# An antibody Fv against a Chitinophagaceae response regulator

The target is a response regulator from Chitinophagaceae: MAKILILDDDLDLLSIVKSLLKKKGFDVWTFANWQKAWESIKNNKPNLVLLDVFLKGGDGIDVCRKIRSTASTRRMPIIMFSSYPNFAEVAIHEFGADEFIAKPFELNEMVNKIRNVLSVKSLVN

Starting Fv, numbered sequentially along each chain: VH: QVQLQESGPGLVKPSETLSLTCTVSGGSTRVLFYTWIRQPPGKGLEWIGYILKSGTTNYNPSLKSRVTISVDTSKSQFSLKLSSVTAADTAVYYCATEVYSRGSFVIFIDVWGHGTTVTVSS VL: DIQMTQSPSSVSASVGDRVTITCRASQGIIIALAWYQQKPGKAPKLLIYAASRLQSGVPSRFSGSGSGTDFTLTISSLQPEDFATYYCQQNYSTPYTFGQGTKVEIK

In silico complex, binder last:
């Protein structure tokens, strides 16, 4: 069962996405605080991180860069999401995310991208 | 502080290729997009396209078939080529940089070059 | 494509007047909107980004407001150096688009 960590400060979004992804066969860990999420990423090594660009108290781009610059986590699969679609190219090509999802999104889009990223990263590893 | 200067021929013959270079000085790690915009005489502003340091481009669909934007990070330069020009391509051409704002989480143009006039004429 | 519609196309005003310029997007852009000032023969200059954030070095008489589709630039007390053309621009999605411009002239 793949372990998905989600970092987003929208608690309603976290609750909904957690419930729906669990129904699709994922184990889901939710965080609203980036420092707590980072400690969990380091110590528990989820299979994939879903990361909101917009965070109160932090910047999702800084979290993505932190993961990529830390040797033990630099290969962690990351999908970023944002309400601003022009971040897609930057997230992937400048900040090192594996994929991007624009808000609002459909659950099937999210699930398909999670499965695709996990499949691709497994083949490379 | 980022500073931008356009350079290139001010006169281009119809059907030829317009070629401009923007030299970037005082570079910033905050710059995300290297951008071209133009303004025909007495008219408004038209976004041409941008390039990322990675070489990824995005062009205005109205110009896409004729536009090439490239970047040379070793020279701190990016360039515009517009092929098959006509009198309608006569304009002031601006280069610009776009940055990310941490506080607002948006990308926006923060610095404009001085502009260079390109006239398409026999 | 997102169309940006400015109004008015021109305004005739006196020094000290309050000037309001509006910009409407054809679809929602959240706060991804910038305002520029352009004087004849000069490059545009950034005034406001993210709908309401004042660029460094820009006088506090300039302010921006709005979100979604409806945006406003306000000059609280017009000064002689403020006679120029003003443009809004959406930077939400490509192609990035500008309003048609608003010329502020001396009455």
């Amino acid at each position: 069962m793949a372990k998905i960590l989600i970092l987003d400060d929208d608690l309603d979004l976290l609750s909904i996405v957690k419930s729906l992804l669990k129904k699709k066969g994922f184990d889901v860990w939710t965080f609203a605080n980036w420092q707590k999420a980072w400690e969990s990423i380091k110590n528990n090594k989820p299979n994939l991180v879903l990361l909101d660009v917009f965070l109160k108290g932090g910047d999702g781009i800084d979290v993505c860069r932190k993961i990529r610059s830390t040797a033990s986590t630099r290969r962690m699969p990351i999908i970023m999401f944002s309400s601003y679609p022009n971040f897609a190219e930057v997230a992937i090509h400048e900040f090192g995310a594996d994929e991007f999802i624009a808000k609002p999104f459909e659950l099937n889009e999210m699930v398909n991208k999670i499965r695709n990223v996990l499949s691709v990263k497994s083949l490379v590893n | 502080q980022v500073q931008l200067q356009e350079s290139g021929p001010g006169l281009v013959k119809p059907s030829e290729t317009l070629s401009l270079t923007c030299t970037v000085s005082g570079g910033s790690t905050r710059v995300l997009f290297y951008t071209w915009i133009r303004q025909p005489p007495g008219k408004g502003l038209e976004w041409i396209g941008y390039i990322l340091k990675s070489g990824t481009t995005n062009y205005n669909p109205s110009l896409k078939s004729r536009v090439t934007i490239s970047v040379d990070t070793s020279k701190s330069q990016f360039s515009l080529k517009l092929s098959s020009v006509t009198a309608a391509d006569t304009a002031v051409y601006y280069c610009a940089t776009e940055v990310y704002s941490r506080g607002s989480f948006v990308i926006f143009i923060d610095v404009w070059g001085h502009g260079t006039t390109v006239t398409v004429s026999s | 494509d997102i169309q940006m519609t400015q109004s008015p196309s021109s305004v005739s005003a006196s020094v000290g007047d309050r000037v309001t310029i509006t910009c409407r997007a054809s679809q929602g852009i959240i706060i991804a909107l910038a305002w520029y000032q352009q004087k004849p023969g000069k490059a545009p200059k950034l005034l406001i980004y993210a709908a309401s954030r004042l660029q460094s070095g820009v006088p506090s008489r300039f302010s921006g407001s709005g979100s979604g589709t409806d945006f406003t630039l306000t000059i609280s007390s017009l000064q002689p150096e403020d006679f120029a053309t003003y443009y809004c621009q959406q930077n939400y999605s490509t192609p990035y688009t500008f309003g048609q411009g608003t010329k502020v002239e001396i009455k």

All structures and binding outcomes here are computed from models of the target–binder complex, not measured.

## VH p.Ser54Gly / VL p.Ser93Asn

This pair leaves predicted affinity about the same, and the starting design remains the running best. VH Ser54 only grazes target His93 and Glu94, whereas glycine hydrogen-bonds to that glutamate through its backbone. VL Asn93 rests more fully against target Pro85 than the serine does. Losses elsewhere, including the hydrogen bond from VL Tyr92 to the backbone of target Ser83, may offset these additions.

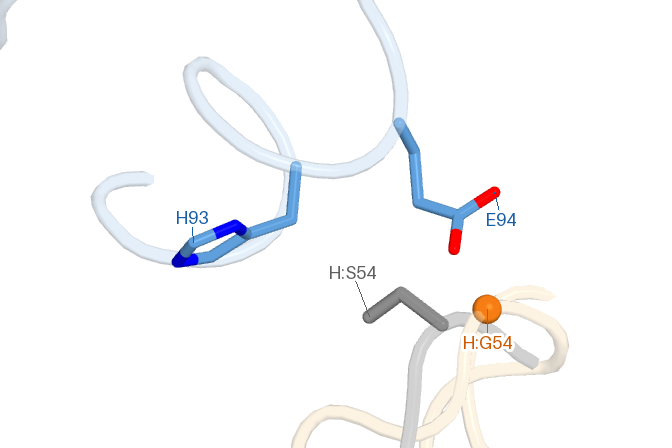
VH p.Ser54Gly is shown with the old residue in gray, the new in orange, and target His93 and Glu94 in blue. Each close-up shows one of several predicted models, with close polar atoms joined by dashes; a bond that most other predictions lack is treated as absent in the text.

## VH p.Ser104Pro / VL p.Ile30Thr

Predicted affinity falls sharply with these replacements, and neither is kept. The complex cannot be modeled reliably, so only the old contacts offer clues. VL Ile30 lies against target Ser83 and Tyr84, where the smaller, polar threonine would supply less hydrophobic surface. VH Ser104 has no stable target contact, but proline could reshape CDR-H3.

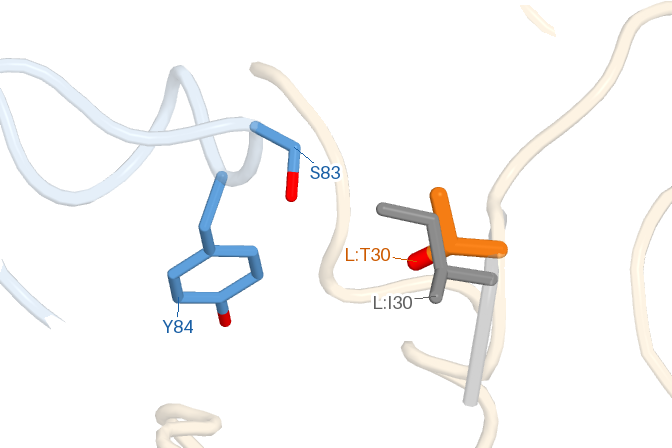
VL p.Ile30Thr is shown beside target Ser83 and Tyr84.

## VH p.Leu32Pro / VH p.Ser54Phe / VL p.Ile31Leu

The combination brings a large predicted loss and is discarded, with no dependable structure to inspect. In the running best, VH Leu32 covers target Val90 and Phe95, while VH Ser54 and VL Ile31 make only glancing contact. Proline may sacrifice that hydrophobic packing and distort CDR-H1, although its effect cannot be separated from the others.

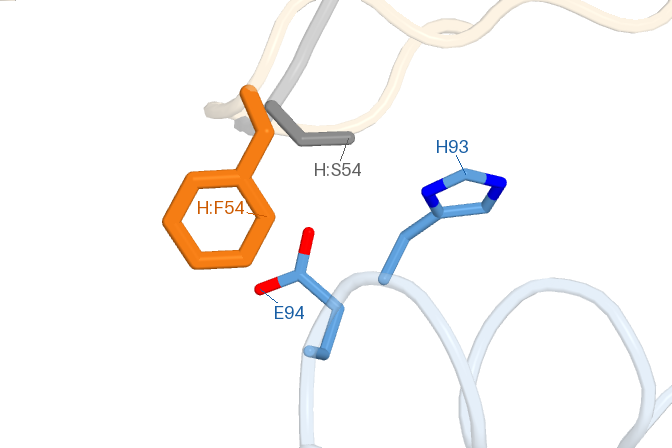
VH p.Ser54Phe is laid onto the earlier design's pose, near target His93 and Glu94.

## VL p.Ala32Ile

This single replacement is predicted to impair binding severely and is not retained. VL Ala32 sits against target Tyr84, and with isoleucine the Fv has no clear placement. The likely explanation is steric: a space that suits a methyl group may not admit a branched side chain, however hydrophobic.

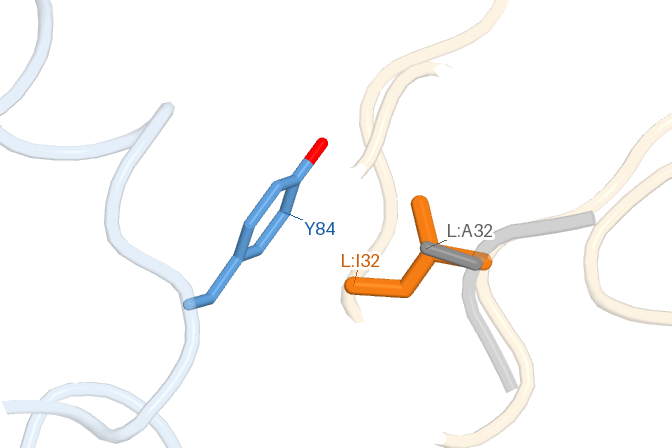
VL p.Ala32Ile is shown next to target Tyr84.

## VH p.Ile107Val / VL p.Asn91Val

Computed binding goes down steeply for this design, leaving the running best unchanged. Beforehand, VH Ile107 contacts target Phe87, and the backbone of VL Asn91 hydrogen-bonds to target Asn86. The new contacts are uncertain. Shortening the isoleucine may loosen packing, while a β-branched valine in VL could shift the backbone that makes the bond.

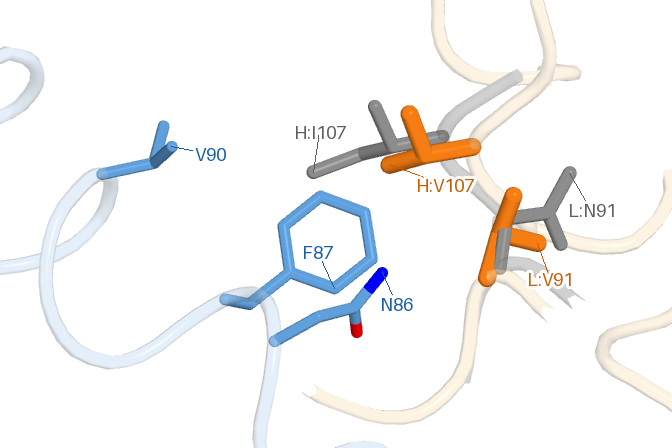
VH p.Ile107Val and VL p.Asn91Val appear with target Asn86, Phe87 and Val90.

## VH p.Ser54Arg / VL p.Tyr92Val

Predicted affinity decreases greatly, so this pair is dropped. VL Tyr92 lies against target Tyr84 and Pro85 and hydrogen-bonds to the backbone of target Ser83. Valine has neither the ring nor the hydroxyl for this role, and arginine adds bulk and charge at VH position 54. The model settles on no reliable arrangement, and either change could be responsible.

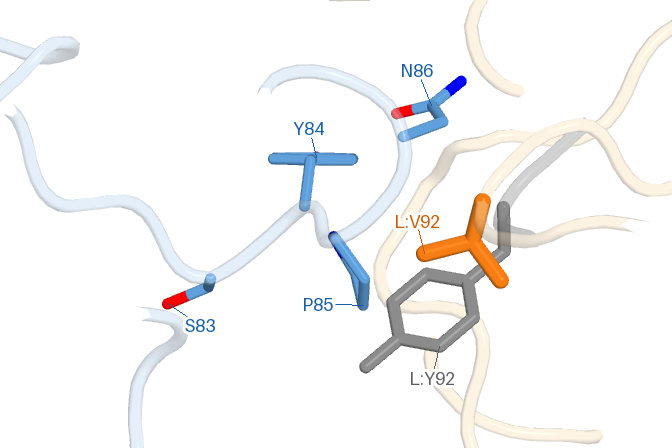
VL p.Tyr92Val is shown with target Ser83, Tyr84, Pro85 and Asn86.

## VH p.Ser54Gln / VH p.Val106Trp / VL p.Asn91Lys

Together these give a large predicted loss and are set aside. All enlarge residues at the interface: VH Ser54 by target His93 and Glu94, VH Val106 against target Tyr84, and VL Asn91 by target Asn86. Crowding is plausible, but there is no trustworthy modeled complex in which to locate it.

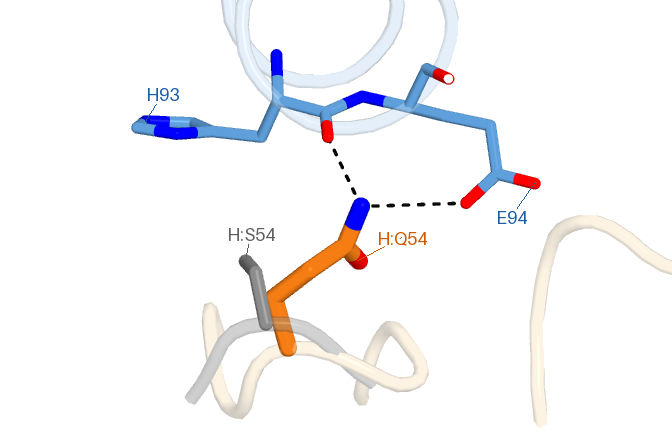
VH p.Ser54Gln is shown near target His93 and Glu94.

## VH p.Phe33Leu / VH p.Leu52Ile / VH p.Arg102Leu

Predicted affinity falls with this set, and the starting design stays the running best. VH Leu33 still meets target Val90, and VH Ile52 still meets target Glu89, Val90 and Glu94. VH Arg102, however, forms salt bridges with target Asp59 and Asp62, whereas leucine makes no lasting contact. Losing this charge pairing is the most evident candidate cause, even though the arginine also lies near the like-charged target Arg65. The conservative replacements may contribute too.

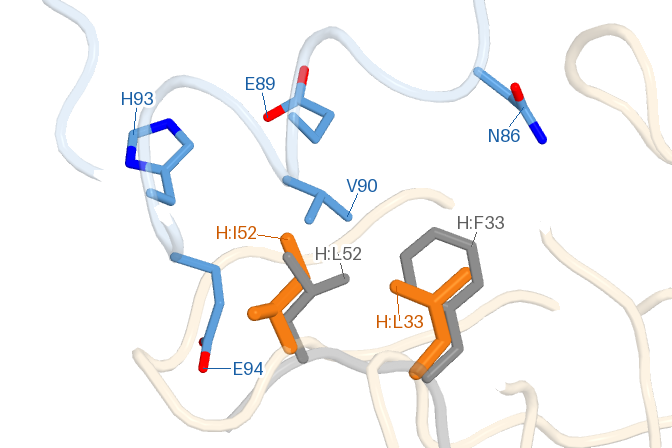
VH p.Leu52Ile and VH p.Phe33Leu appear with target Asn86, Glu89, Val90, His93 and Glu94.

## VH p.Tyr50Pro / VH p.Leu52Val / VH p.Tyr100Phe

These replacements are predicted to impair binding greatly and are not carried forward. VH Tyr50 and VH Tyr100 hydrogen-bond to target Glu89 and Asp59, respectively, and their successors lack hydroxyls. Proline may also disturb the strand entering CDR-H2, and valine shortens the reach of VH Leu52 toward target Val90. These remain inferences, since the new binding geometry is unresolved.

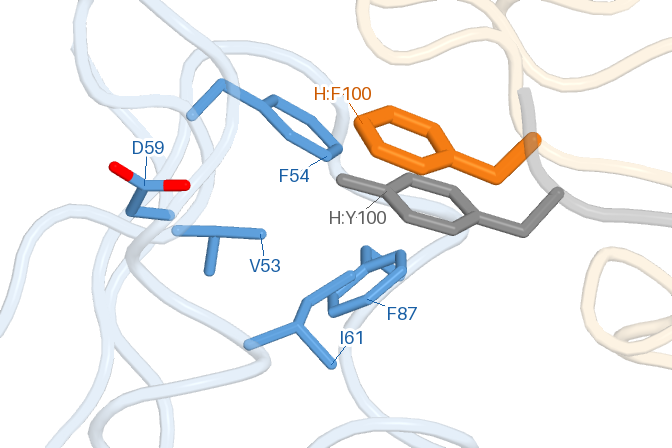
VH p.Tyr100Phe is shown among target Val53, Phe54, Asp59, Ile61 and Phe87.

## VH p.Arg30Gly / VH p.Thr56Phe / VH p.Phe108Tyr

Predicted affinity rises, and this design becomes the running best. VH Phe56 contacts target Glu89 and His93, as the threonine does, but its ring may cover them more fully. VH positions 30 and 108 have no persistent target contact before or after, though indirect effects are possible.

Elsewhere, VH Ser54 gains a hydrogen bond to target Glu94, and VL Tyr92 gains a backbone-to-backbone bond with target Asn86. VH Asn58 loses its bond to target Glu89, and VH Phe105 leaves target Asp59. This suggests a small resettling of the Fv that cannot be credited to any one replacement.

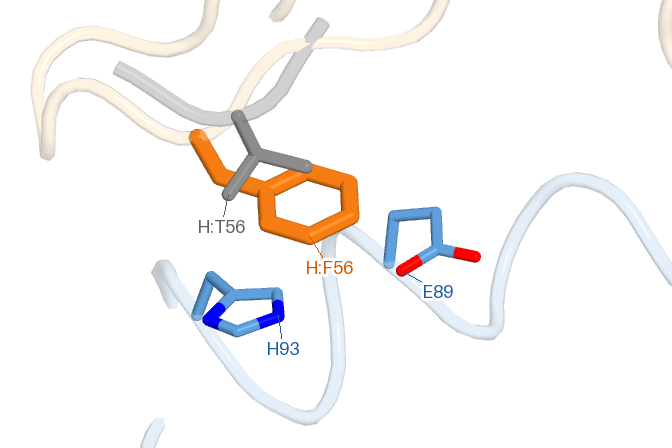
VH p.Thr56Phe is shown beside target Glu89 and His93.

## VH p.Leu32Tyr / VH p.Phe105Gly

This pair is predicted to improve binding and joins the running best. VH Tyr32 keeps the leucine's contacts with target Val90 and Phe95, extends to target Glu94 and Arg65, and hydrogen-bonds to the latter. A hydroxyl-tipped ring seems suited to this hydrophobic patch with a charged rim.

VH Gly105 gives up the phenylalanine's packing against target Phe54 and only brushes the surface, while VH Tyr100 now reaches target Val53. Whether glycine helps or is merely tolerated is unknown.

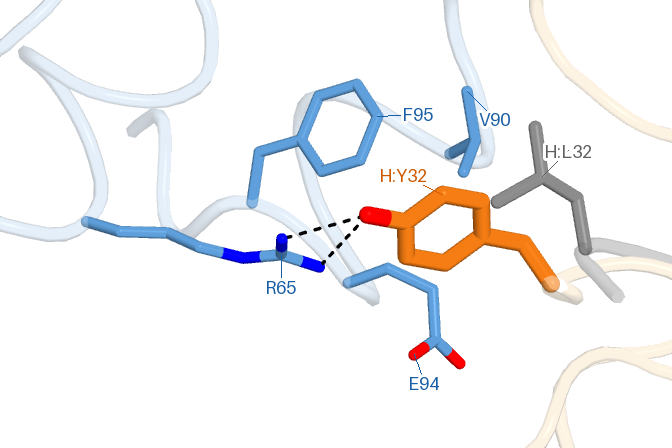
VH p.Leu32Tyr appears with target Arg65, Val90, Glu94 and Phe95.

## VH p.Ile107Leu

Computed binding goes up with this replacement alone, and it is carried forward. VH Leu107 retains the isoleucine's contact with target Phe87 and adds packing against target Asn86. The side chains are isomers, so the benefit probably comes from shape, with the branch point one carbon farther from the backbone.

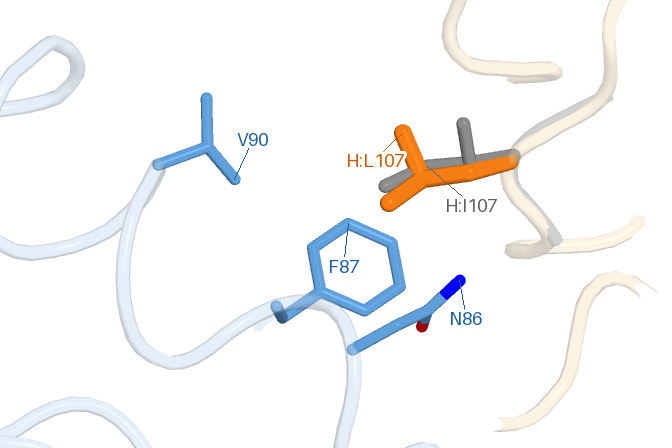
VH p.Ile107Leu is shown with target Asn86, Phe87 and Val90.

## VH p.Glu98Asp

Predicted affinity decreases, so the glutamate stays. VH Glu98 just reaches target Asn86, and the shorter aspartate has no consistent target contact. The larger change is at VH Tyr100, which gains hydrogen bonds to target Asn86 and contact with target Phe54, but loses its bond to target Asp59 and its packing there and on target Ile61. The glutamate may help position this tyrosine, whose new bonds apparently do not compensate.

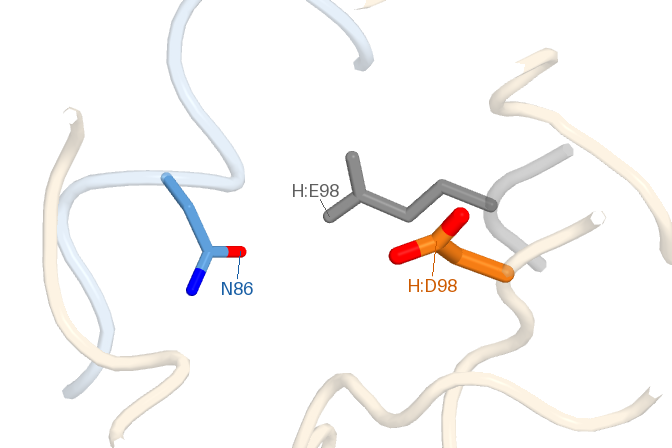
VH p.Glu98Asp is shown near target Asn86.

## VH p.Lys53Arg

Computed binding is essentially unchanged, and the running best keeps its lysine. Both residues hydrogen-bond to target Glu94 through the backbone, and arginine adds a salt bridge to it. The contacts do not explain why this brings no benefit, though the cost of desolvating the charges may cancel their attraction.

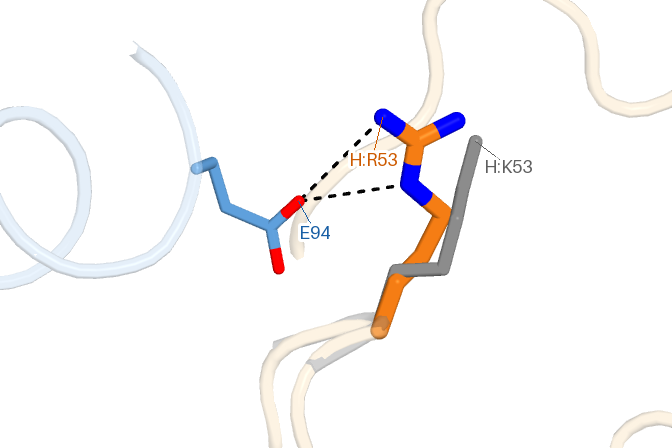
VH p.Lys53Arg is shown beside target Glu94.

## VH p.Leu52His / VH p.Ser54Leu / VL p.Tyr92Val

A large predicted loss follows, and none of these is adopted. No convincing complex emerges, but each replacement alters an established contact. Histidine puts a polar ring where VH Leu52 meets target Val90, and leucine removes the VH Ser54 hydroxyl beside target Glu94. Valine again strips the VL Tyr92 ring from target Tyr84 and Pro85. Both designs containing that valine fare badly, but both also enlarge VH Ser54, so the cause remains ambiguous.

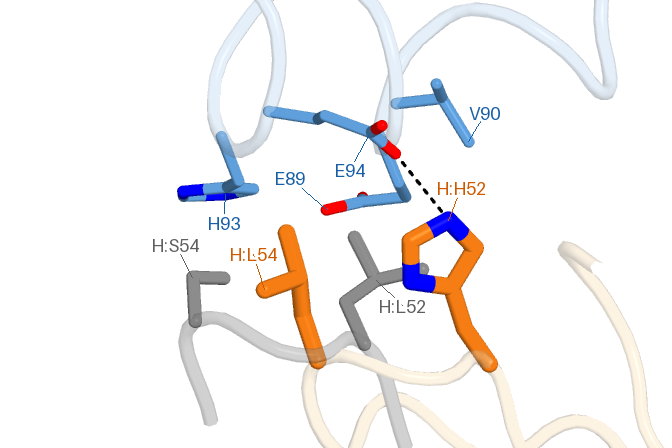
VH p.Leu52His and VH p.Ser54Leu appear with target Glu89, Val90, His93 and Glu94.

## The final design and the target's preferences

The best design overall carries VH p.Arg30Gly / p.Leu32Tyr / p.Thr56Phe / p.Phe105Gly / p.Ile107Leu / p.Phe108Tyr, with VL unchanged. It shows a large predicted gain over the start, and its interface is modeled with confidence.

Final sequence: VH: QVQLQESGPGLVKPSETLSLTCTVSGGSTGVYFYTWIRQPPGKGLEWIGYILKSGFTNYNPSLKSRVTISVDTSKSQFSLKLSSVTAADTAVYYCATEVYSRGSGVLYIDVWGHGTTVTVSS VL: DIQMTQSPSSVSASVGDRVTITCRASQGIIIALAWYQQKPGKAPKLLIYAASRLQSGVPSRFSGSGSGTDFTLTISSLQPEDFATYYCQQNYSTPYTFGQGTKVEIK

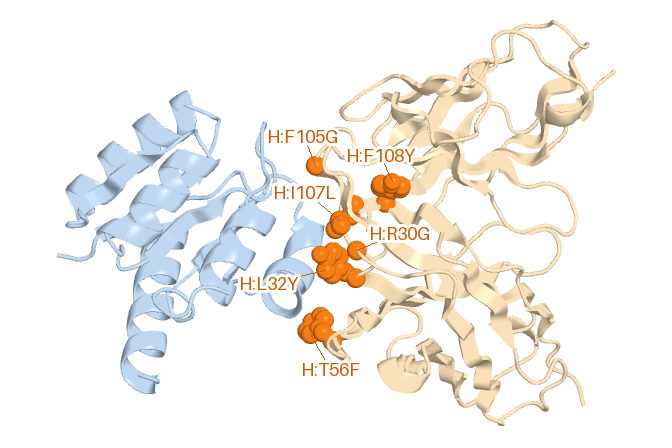
The final complex is shown with the target in pale blue, the binder in pale orange, and side chains that differ from the start as orange spheres.

Along the target's helical surface from Glu89 to Phe95, the predictions favor aromatic and aliphatic cover from VH Tyr32, Phe33, Leu52 and Phe56. Hydrogen bonds border this patch, from VH Tyr32 to target Arg65, and from VH Ser54 and the VH Lys53 backbone to target Glu94. At target Asp59 and Asp62, they favor the positive charge of VH Arg102, alongside VH Tyr100 bonded to target Asp59 and apparently supported by VH Glu98.

From target Ser83 to Phe87, close fit appears to matter. Single replacements favor leucine over isoleucine at VH position 107, and small alanine over isoleucine at VL position 32. VH Val106, VL Ile30 and VL Tyr92 provide hydrophobic surface around target Tyr84, while VL Tyr96 and the backbones of VL Asn91 and Tyr92 hydrogen-bond to target Asn86.

The predictions argue against added bulk beside target Tyr84 and against shortening VH Glu98. Less certainly, because the evidence comes from combined replacements, they also disfavor new prolines in the VH binding loops, large residues at VH position 54, and replacing VH Arg102, VL Asn91 or VL Tyr92. An extra hydrogen bond or salt bridge does not by itself ensure a predicted gain.